# Mutating a minibinder against a DUF4136 domain-containing protein

The target is a DUF4136 domain-containing protein from the Bacteroidota/Chlorobiota group.

Target sequence: MINCAGSRQTDAEFQEVKTEVINNEFNIVFNSTISALREQGFYVNLIDKLQGQISAEYRFTRNSDFNGDFFEGYNPRAATSMRIDASLKELNNNRTFIEITLLESFPPPQTSYNIRIDEGSTRVVRRSHQYDTIFMEIKTRAEQSGADS

Starting binder: GLSRSEYRAAMRLLRYLAGMRVFDDSDDSAAARRKRREFRRLFRAAYYIVRRNRNGGGDADVARAITSILRRMFKLMSPPARREFRRRYGIQ

This is the structural model for those sequences.
Amino acid sequence: MINCAGSRQTDAEFQEVKTEVINNEFNIVFNSTISALREQGFYVNLIDKLQGQISAEYRFTRNSDFNGDFFEGYNPRAATSMRIDASLKELNNNRTFIEITLLESFPPPQTSYNIRIDEGSTRVVRRSHQYDTIFMEIKTRAEQSGADS
Amino acid sequence: GLSRSEYRAAMRLLRYLAGMRVFDDSDDSAAARRKRREFRRLFRAAYYIVRRNRNGGGDADVARAITSILRRMFKLMSPPARREFRRRYGIQ
């Protein structure tokens, strides 16, 4: 990942892409985030409500192309996994701030000398619509959870 | 509401759009930023409509509404993105 080669998007624009304010209280949004990630096929491996932290991982497999999950039919760079780190913060009784970072991981290239650590490493996803998919799922669940059937 | 197959097809398309490079990354003009914002708004609207209408035996009106939004999104895509989308899905 090199910013000059991969994007003309400003850092400020990307900050807007990776953050969202959800119009609901913290506990509902926190639980909706976990629920959204699980439905999308992520394995949630860290839940820390006191610190407002959730981490989850999605591992690409041959079967992910057929499961109808978050990544069905779309893995153009042959990533091995996707990690999501979500940080939630209560703004007030009716609003919760979320910042999400998506990180995709790749296998090391087949090479006789692996001196560049980043060649089998993790990169921040800057594609805005992958963040939108996650945020919309959270928002939809938060609207429906606890208040409606 | 949407049938199971209609829902699955719509979600597959939205996830494809979410992962593709829809815009020219080198263009950060005010006009380009407005197009990106409008595309995001339409994407979110389509996603919301699909999610709210997932249970049913089929729904031509909902399917038409989703298609209308997708056509508006298509018009906002960069020329290379429109060609790639047309190649994969055609104009529905």

All structures and outcomes here are computed, with each predicted complex judged at its interface, and none is measured.

## M20W/R51N

This design is predicted to bind worse than the start. Binder Met20, in helix 1, has no stable contact, whereas Arg51, in helix 2, forms a salt bridge with target Glu137. Asparagine cannot supply that charge, but the mutant has no reliable placement, so either mutation could be responsible.

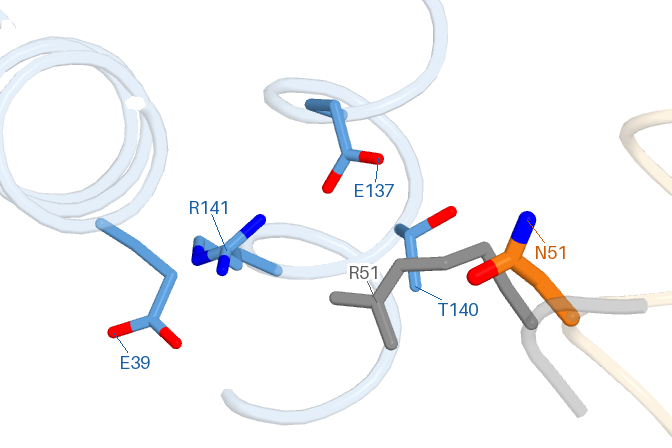
R51N beside target Glu137, Thr140 and Arg141, with the old side chain gray, the new one orange and target residues blue. Throughout, dashed lines are the polar contacts of just the one model drawn; only those that persist from model to model count as bonds in the text.

## R12V/G19L/F23Q

Predicted binding is worse than for the starting design, and the binder's position becomes uncertain. Among these helix 1 mutations, valine removes the charge that pairs Arg12 with target Glu72. Leucine adds bulk where Gly19 grazes target Tyr74, Arg127 and Gln130, while Phe23 had only brushed target His129.

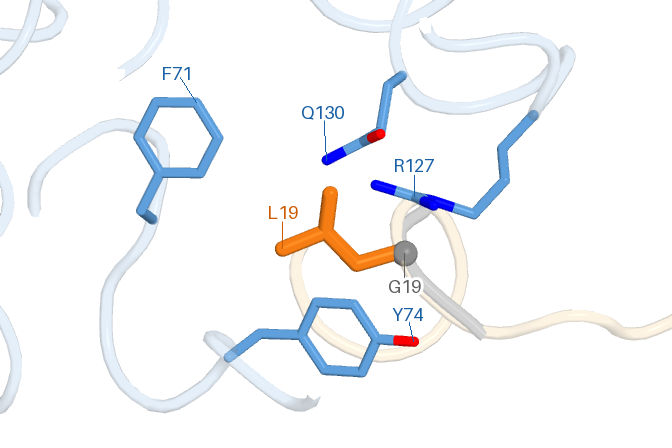
G19L, laid onto the earlier pose, near target Tyr74, Arg127 and Gln130.

## F39L/Y47F

The pair is predicted to bind worse than the start. In helix 2, Phe39 rests against target His129, and Tyr47 lies on target Thr133, Met136 and Glu137, hydrogen-bonding to the last. Losing the ring at 39 or the hydroxyl at 47 could explain why no dependable pose emerges.

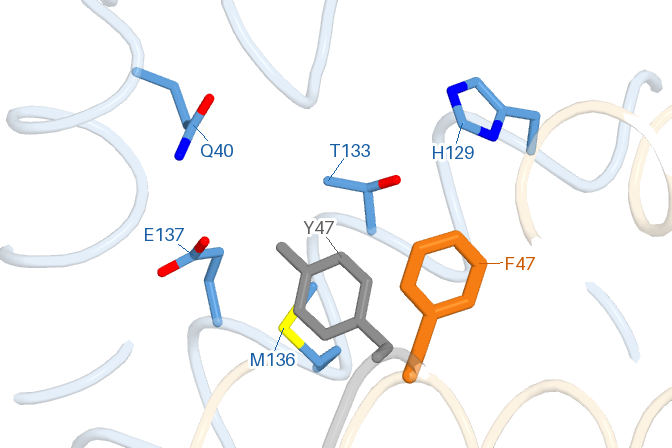
Y47F among target Thr133, Met136 and Glu137.

## G19L/R36H

Against the start, this design is predicted to bind worse, with no clear binding mode. Histidine, shorter and mostly neutral, is a poor substitute for helix 2's Arg36 in its salt bridge with target Glu13. Leu19 has now appeared in two weaker designs, hinting at limited room, though it is never tested alone.

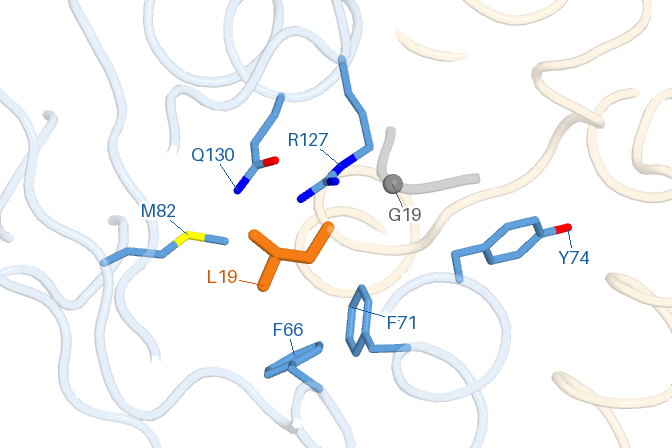
G19L with target Tyr74, Arg127 and Gln130 nearby.

## G19S/R33V

This design is predicted to bind far better and becomes the running best. Where glycine hardly reached the target, Ser19 packs against target Tyr74 and Asn75, hydrogen-bonds to the Asn75 backbone, and uses its own backbone to bond with target Arg77. In helix 2, Val33 grazes target Glu13, where arginine had no lasting contact.

A small polar side chain plausibly suits position 19 better than leucine, but the credit cannot be divided, and the whole binder shifts. Binder Arg12 gains a salt bridge with target Asp65, while binder Tyr48 loses its hydrogen bond to target Glu143.

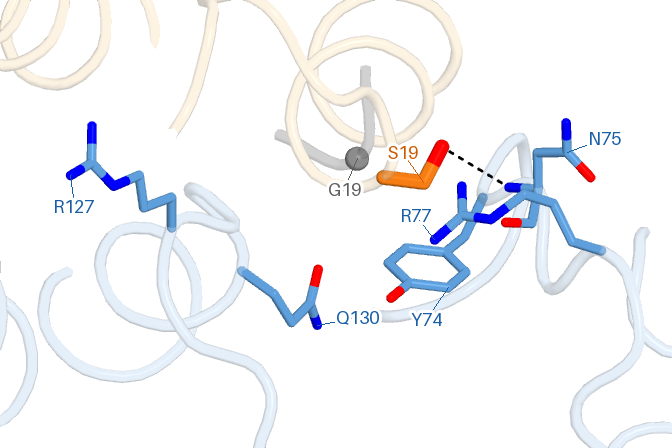
G19S next to target Tyr74, Asn75 and Arg77.

## D27G/F74M

Compared with the running best, predicted binding is far worse. Neither binder position, 27 in a loop or 74 in helix 3, holds a target contact before or after. Yet the pose moves, separating binder Arg12 from target Asp65 and binder Arg15 from target Phe70. An indirect effect, through loop flexibility or internal packing, is possible.

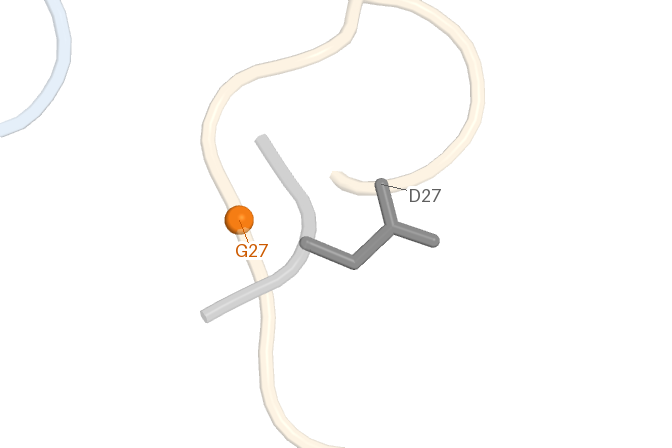
D27G with the old binder laid onto the new pose and no target residue close enough to draw.

## R15Q/S26D/Y48L

Together these are predicted to bind far worse than the running best. In helix 1, Gln15 still packs on target Phe70 but lacks arginine's hydrogen bond to its backbone. Loop position 26 stays out of contact, and helix 2's Leu48 meets target Met136 as tyrosine did. The binder also shifts, breaking salt bridges from its Arg8 and Arg12 to target Glu72 and Asp65, respectively, which may account for the drop.

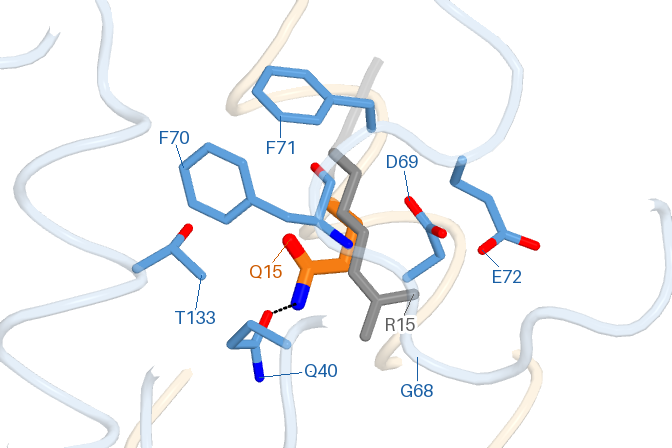
R15Q near target Asp69, Phe70 and Glu72.

## I49L/A63L/F85Y

The design is predicted to bind far worse and cannot be placed with confidence. These binder positions, in helices 2, 3 and 4, had no stable target contacts, so the interface offers no explanation. Altered packing within the binder is one possibility.

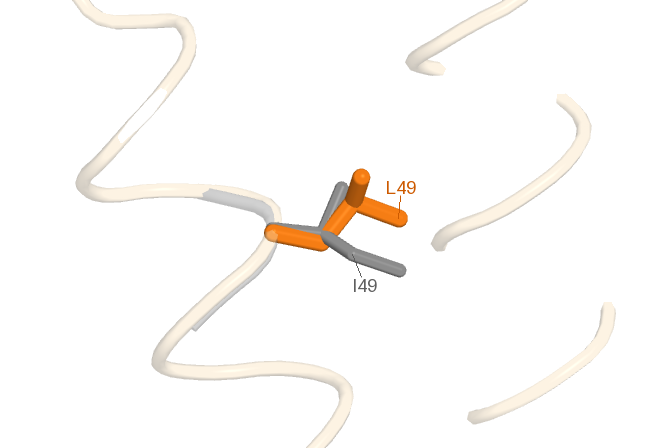
I49L laid onto the earlier pose, with no target residue near enough to show.

## R15Q/V22E/Y48L

This combination is predicted to bind better and takes over as the running best. Gln15 trades arginine's contacts with target Phe70 for hydrogen bonds to target His129, Thr133 and the Asp69 backbone, and packs on target Glu72. Helix 1's Glu22 lies against target Arg127 and His129 and hydrogen-bonds to the target Ser128 backbone, where valine had no steady contact. Leu48 stays on target Met136.

As the pose shifts, binder Tyr7 and Met11 reach target Asp69, while binder Arg12 leaves target Asp65. R15Q/Y48L fared very differently alongside S26D, so the accompanying mutation matters: Glu22 may help, Asp26 may hurt, or both.

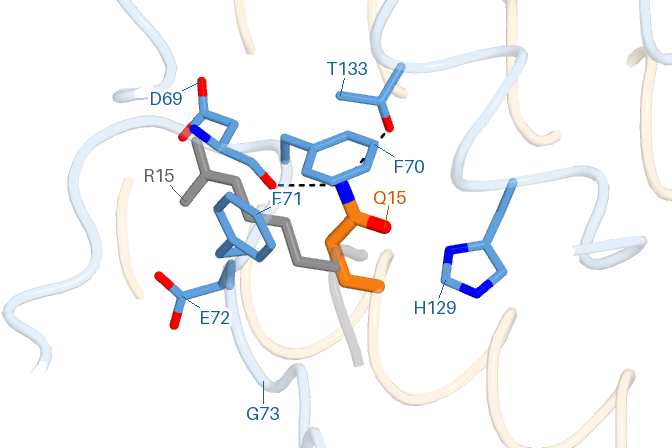
R15Q among target Asp69, Glu72, His129 and Thr133.

## Q15E/R37K

Predicted binding is far worse than for the new running best. Helix 2's Lys37 preserves arginine's salt bridge with target Glu16. Glu15 keeps a hydrogen bond to target His129 but loses those to target Thr133 and the Asp69 backbone, settling against target Gly73 and Tyr74.

Glutamate lacks glutamine's amide donor and brings negative charge near target Asp69 and Glu72, making it the likelier cause. New salt bridges from binder Arg51 and Arg54 to target Asp69 do not compensate.

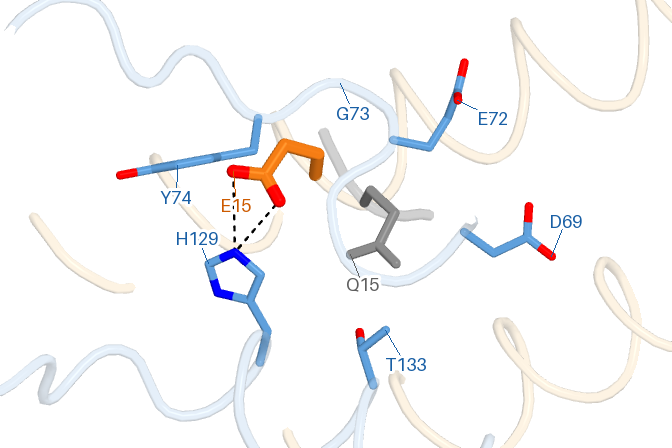
Q15E with target Asp69, Glu72, Tyr74, His129 and Thr133.

## R40M/Y47K

This design is predicted to bind far worse, with no trustworthy pose. In the running best, helix 2's Arg40 forms a salt bridge with target Asp132 and hydrogen-bonds to the backbone of target Glu16 and Val17, which methionine cannot reproduce. Lysine, meanwhile, lacks the ring that Tyr47 spreads across target Asp69, Thr133, Met136 and Glu137. Either loss could be costly.

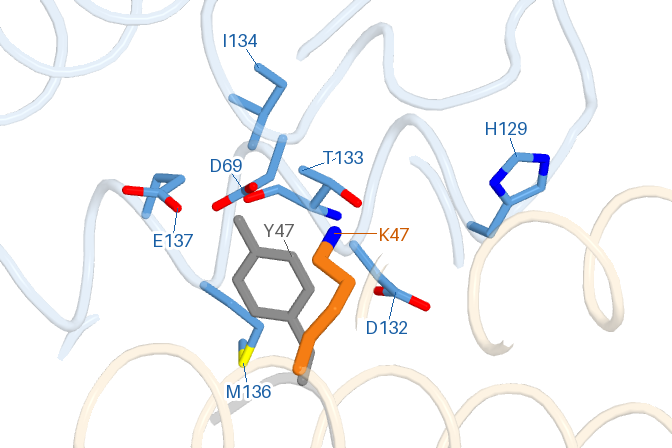
Y47K, laid onto the earlier pose, near target Thr133, Met136 and Glu137.

## M11Q/D28F/L48M

These mutations leave the design predicted to bind worse. Loop residue Phe28 packs on target Thr10, which aspartate only skimmed, and Met48 retains leucine's contact with target Met136. In helix 1, however, Gln11 keeps target Asp69 but loses target Glu72, and binder Tyr7 stops packing on that aspartate. Looser packing here may outweigh the added loop contact.

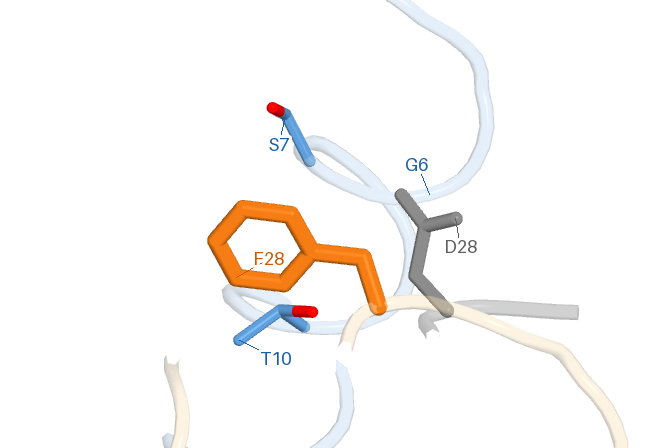
D28F beside target Gly6, Ser7 and Thr10.

## R12Y/D25E/R52A

The prediction is far worse binding, without a settled pose. Tyrosine and alanine remove the charges that pair helix 1's Arg12 with target Glu72 and helix 2's Arg52 with target Glu143. Loop residue Asp25 only grazed target Arg8. The lost salt bridges are a plausible cause, though D25E cannot be cleared.

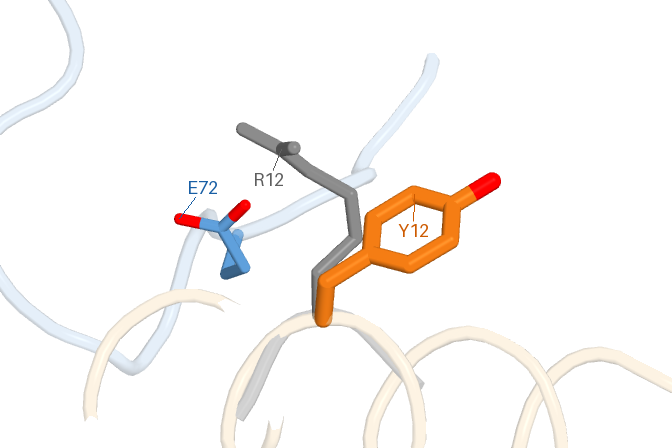
R12Y laid onto the earlier pose beside target Glu72.

## A18L/D25E

This pair is predicted to bind far worse, and its placement is unreliable. Helix 1's Ala18 sits against target His129, so leucine may crowd a close fit. However, both designs containing D25E fare badly, and that modest lengthening could also matter.

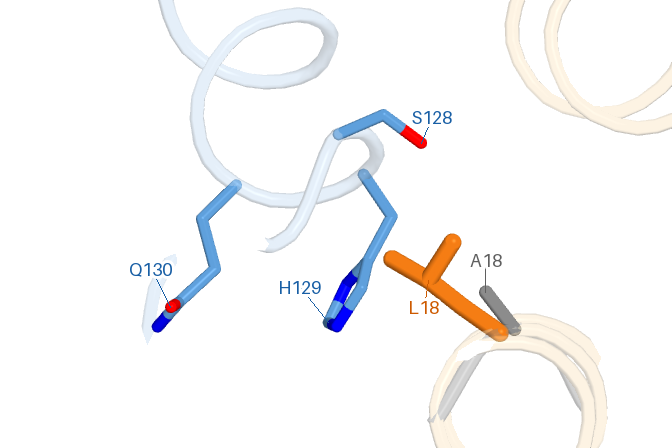
A18L, laid onto the earlier pose, near target Ser128, His129 and Gln130.

## R44L/L48I/R51N

Relative to the running best, this design is predicted to bind far worse and has no credible pose. In helix 2, Arg44 pairs with target Glu20 and Asp132, and Arg51 with target Glu137. These arginines also lie near target Lys139 and Arg141, respectively, but removing that repulsion apparently does not repay the lost salt bridges. Isoleucine's branching might also disturb position 48's fit against target Met136.

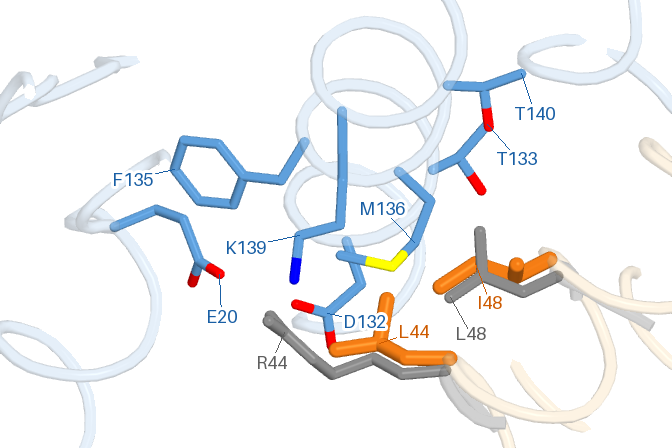
R44L and L48I, laid onto the earlier pose, near target Glu20, Asp132 and Met136.

## The overall best design

The overall best carries G19S/R33V and R15Q/V22E/Y48L. It is predicted to bind far better than the start, with a confidently modelled interface.

Final binder: GLSRSEYRAAMRLLQYLASMREFDDSDDSAAAVRKRREFRRLFRAAYLIVRRNRNGGGDADVARAITSILRRMFKLMSPPARREFRRRYGIQ

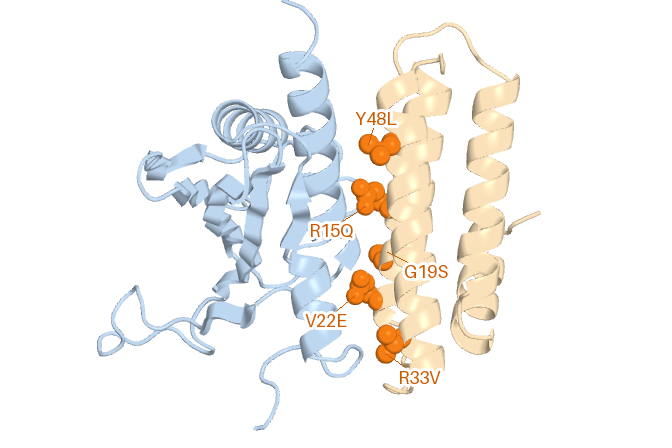
The whole final complex, with the target pale blue, the binder pale orange and side chains that differ from the start as orange spheres.

## What this target wants

The predictions favor a positively charged helix 2 facing the target's acidic residues. Binder Arg36, Arg37, Arg40 and Arg44 meet target Glu13, Glu16, Asp132 and Glu20, while binder Arg51, Arg52 and loop residue Arg54 meet target Glu137, Glu143 and Glu39. Between these, binder Phe43, Tyr47 and Leu48 provide aromatic and hydrophobic packing along the target helix from His129 to Glu137.

On helix 1, the favored pattern is Tyr7, Met11 and Arg12 against target Asp69 and Glu72, a neutral amide at 15, and glutamate at 22 beside target Arg127 and His129. Small residues look preferable at binder positions 18 and 19, although Ser19's earlier contacts do not persist in the final pose.

The predictions argue against removing interface arginines, replacing Tyr47, making position 15 acidic or putting leucine at 18 or 19. Each warning rests on combined mutations, and even binder positions without target contacts should not be assumed safe to change.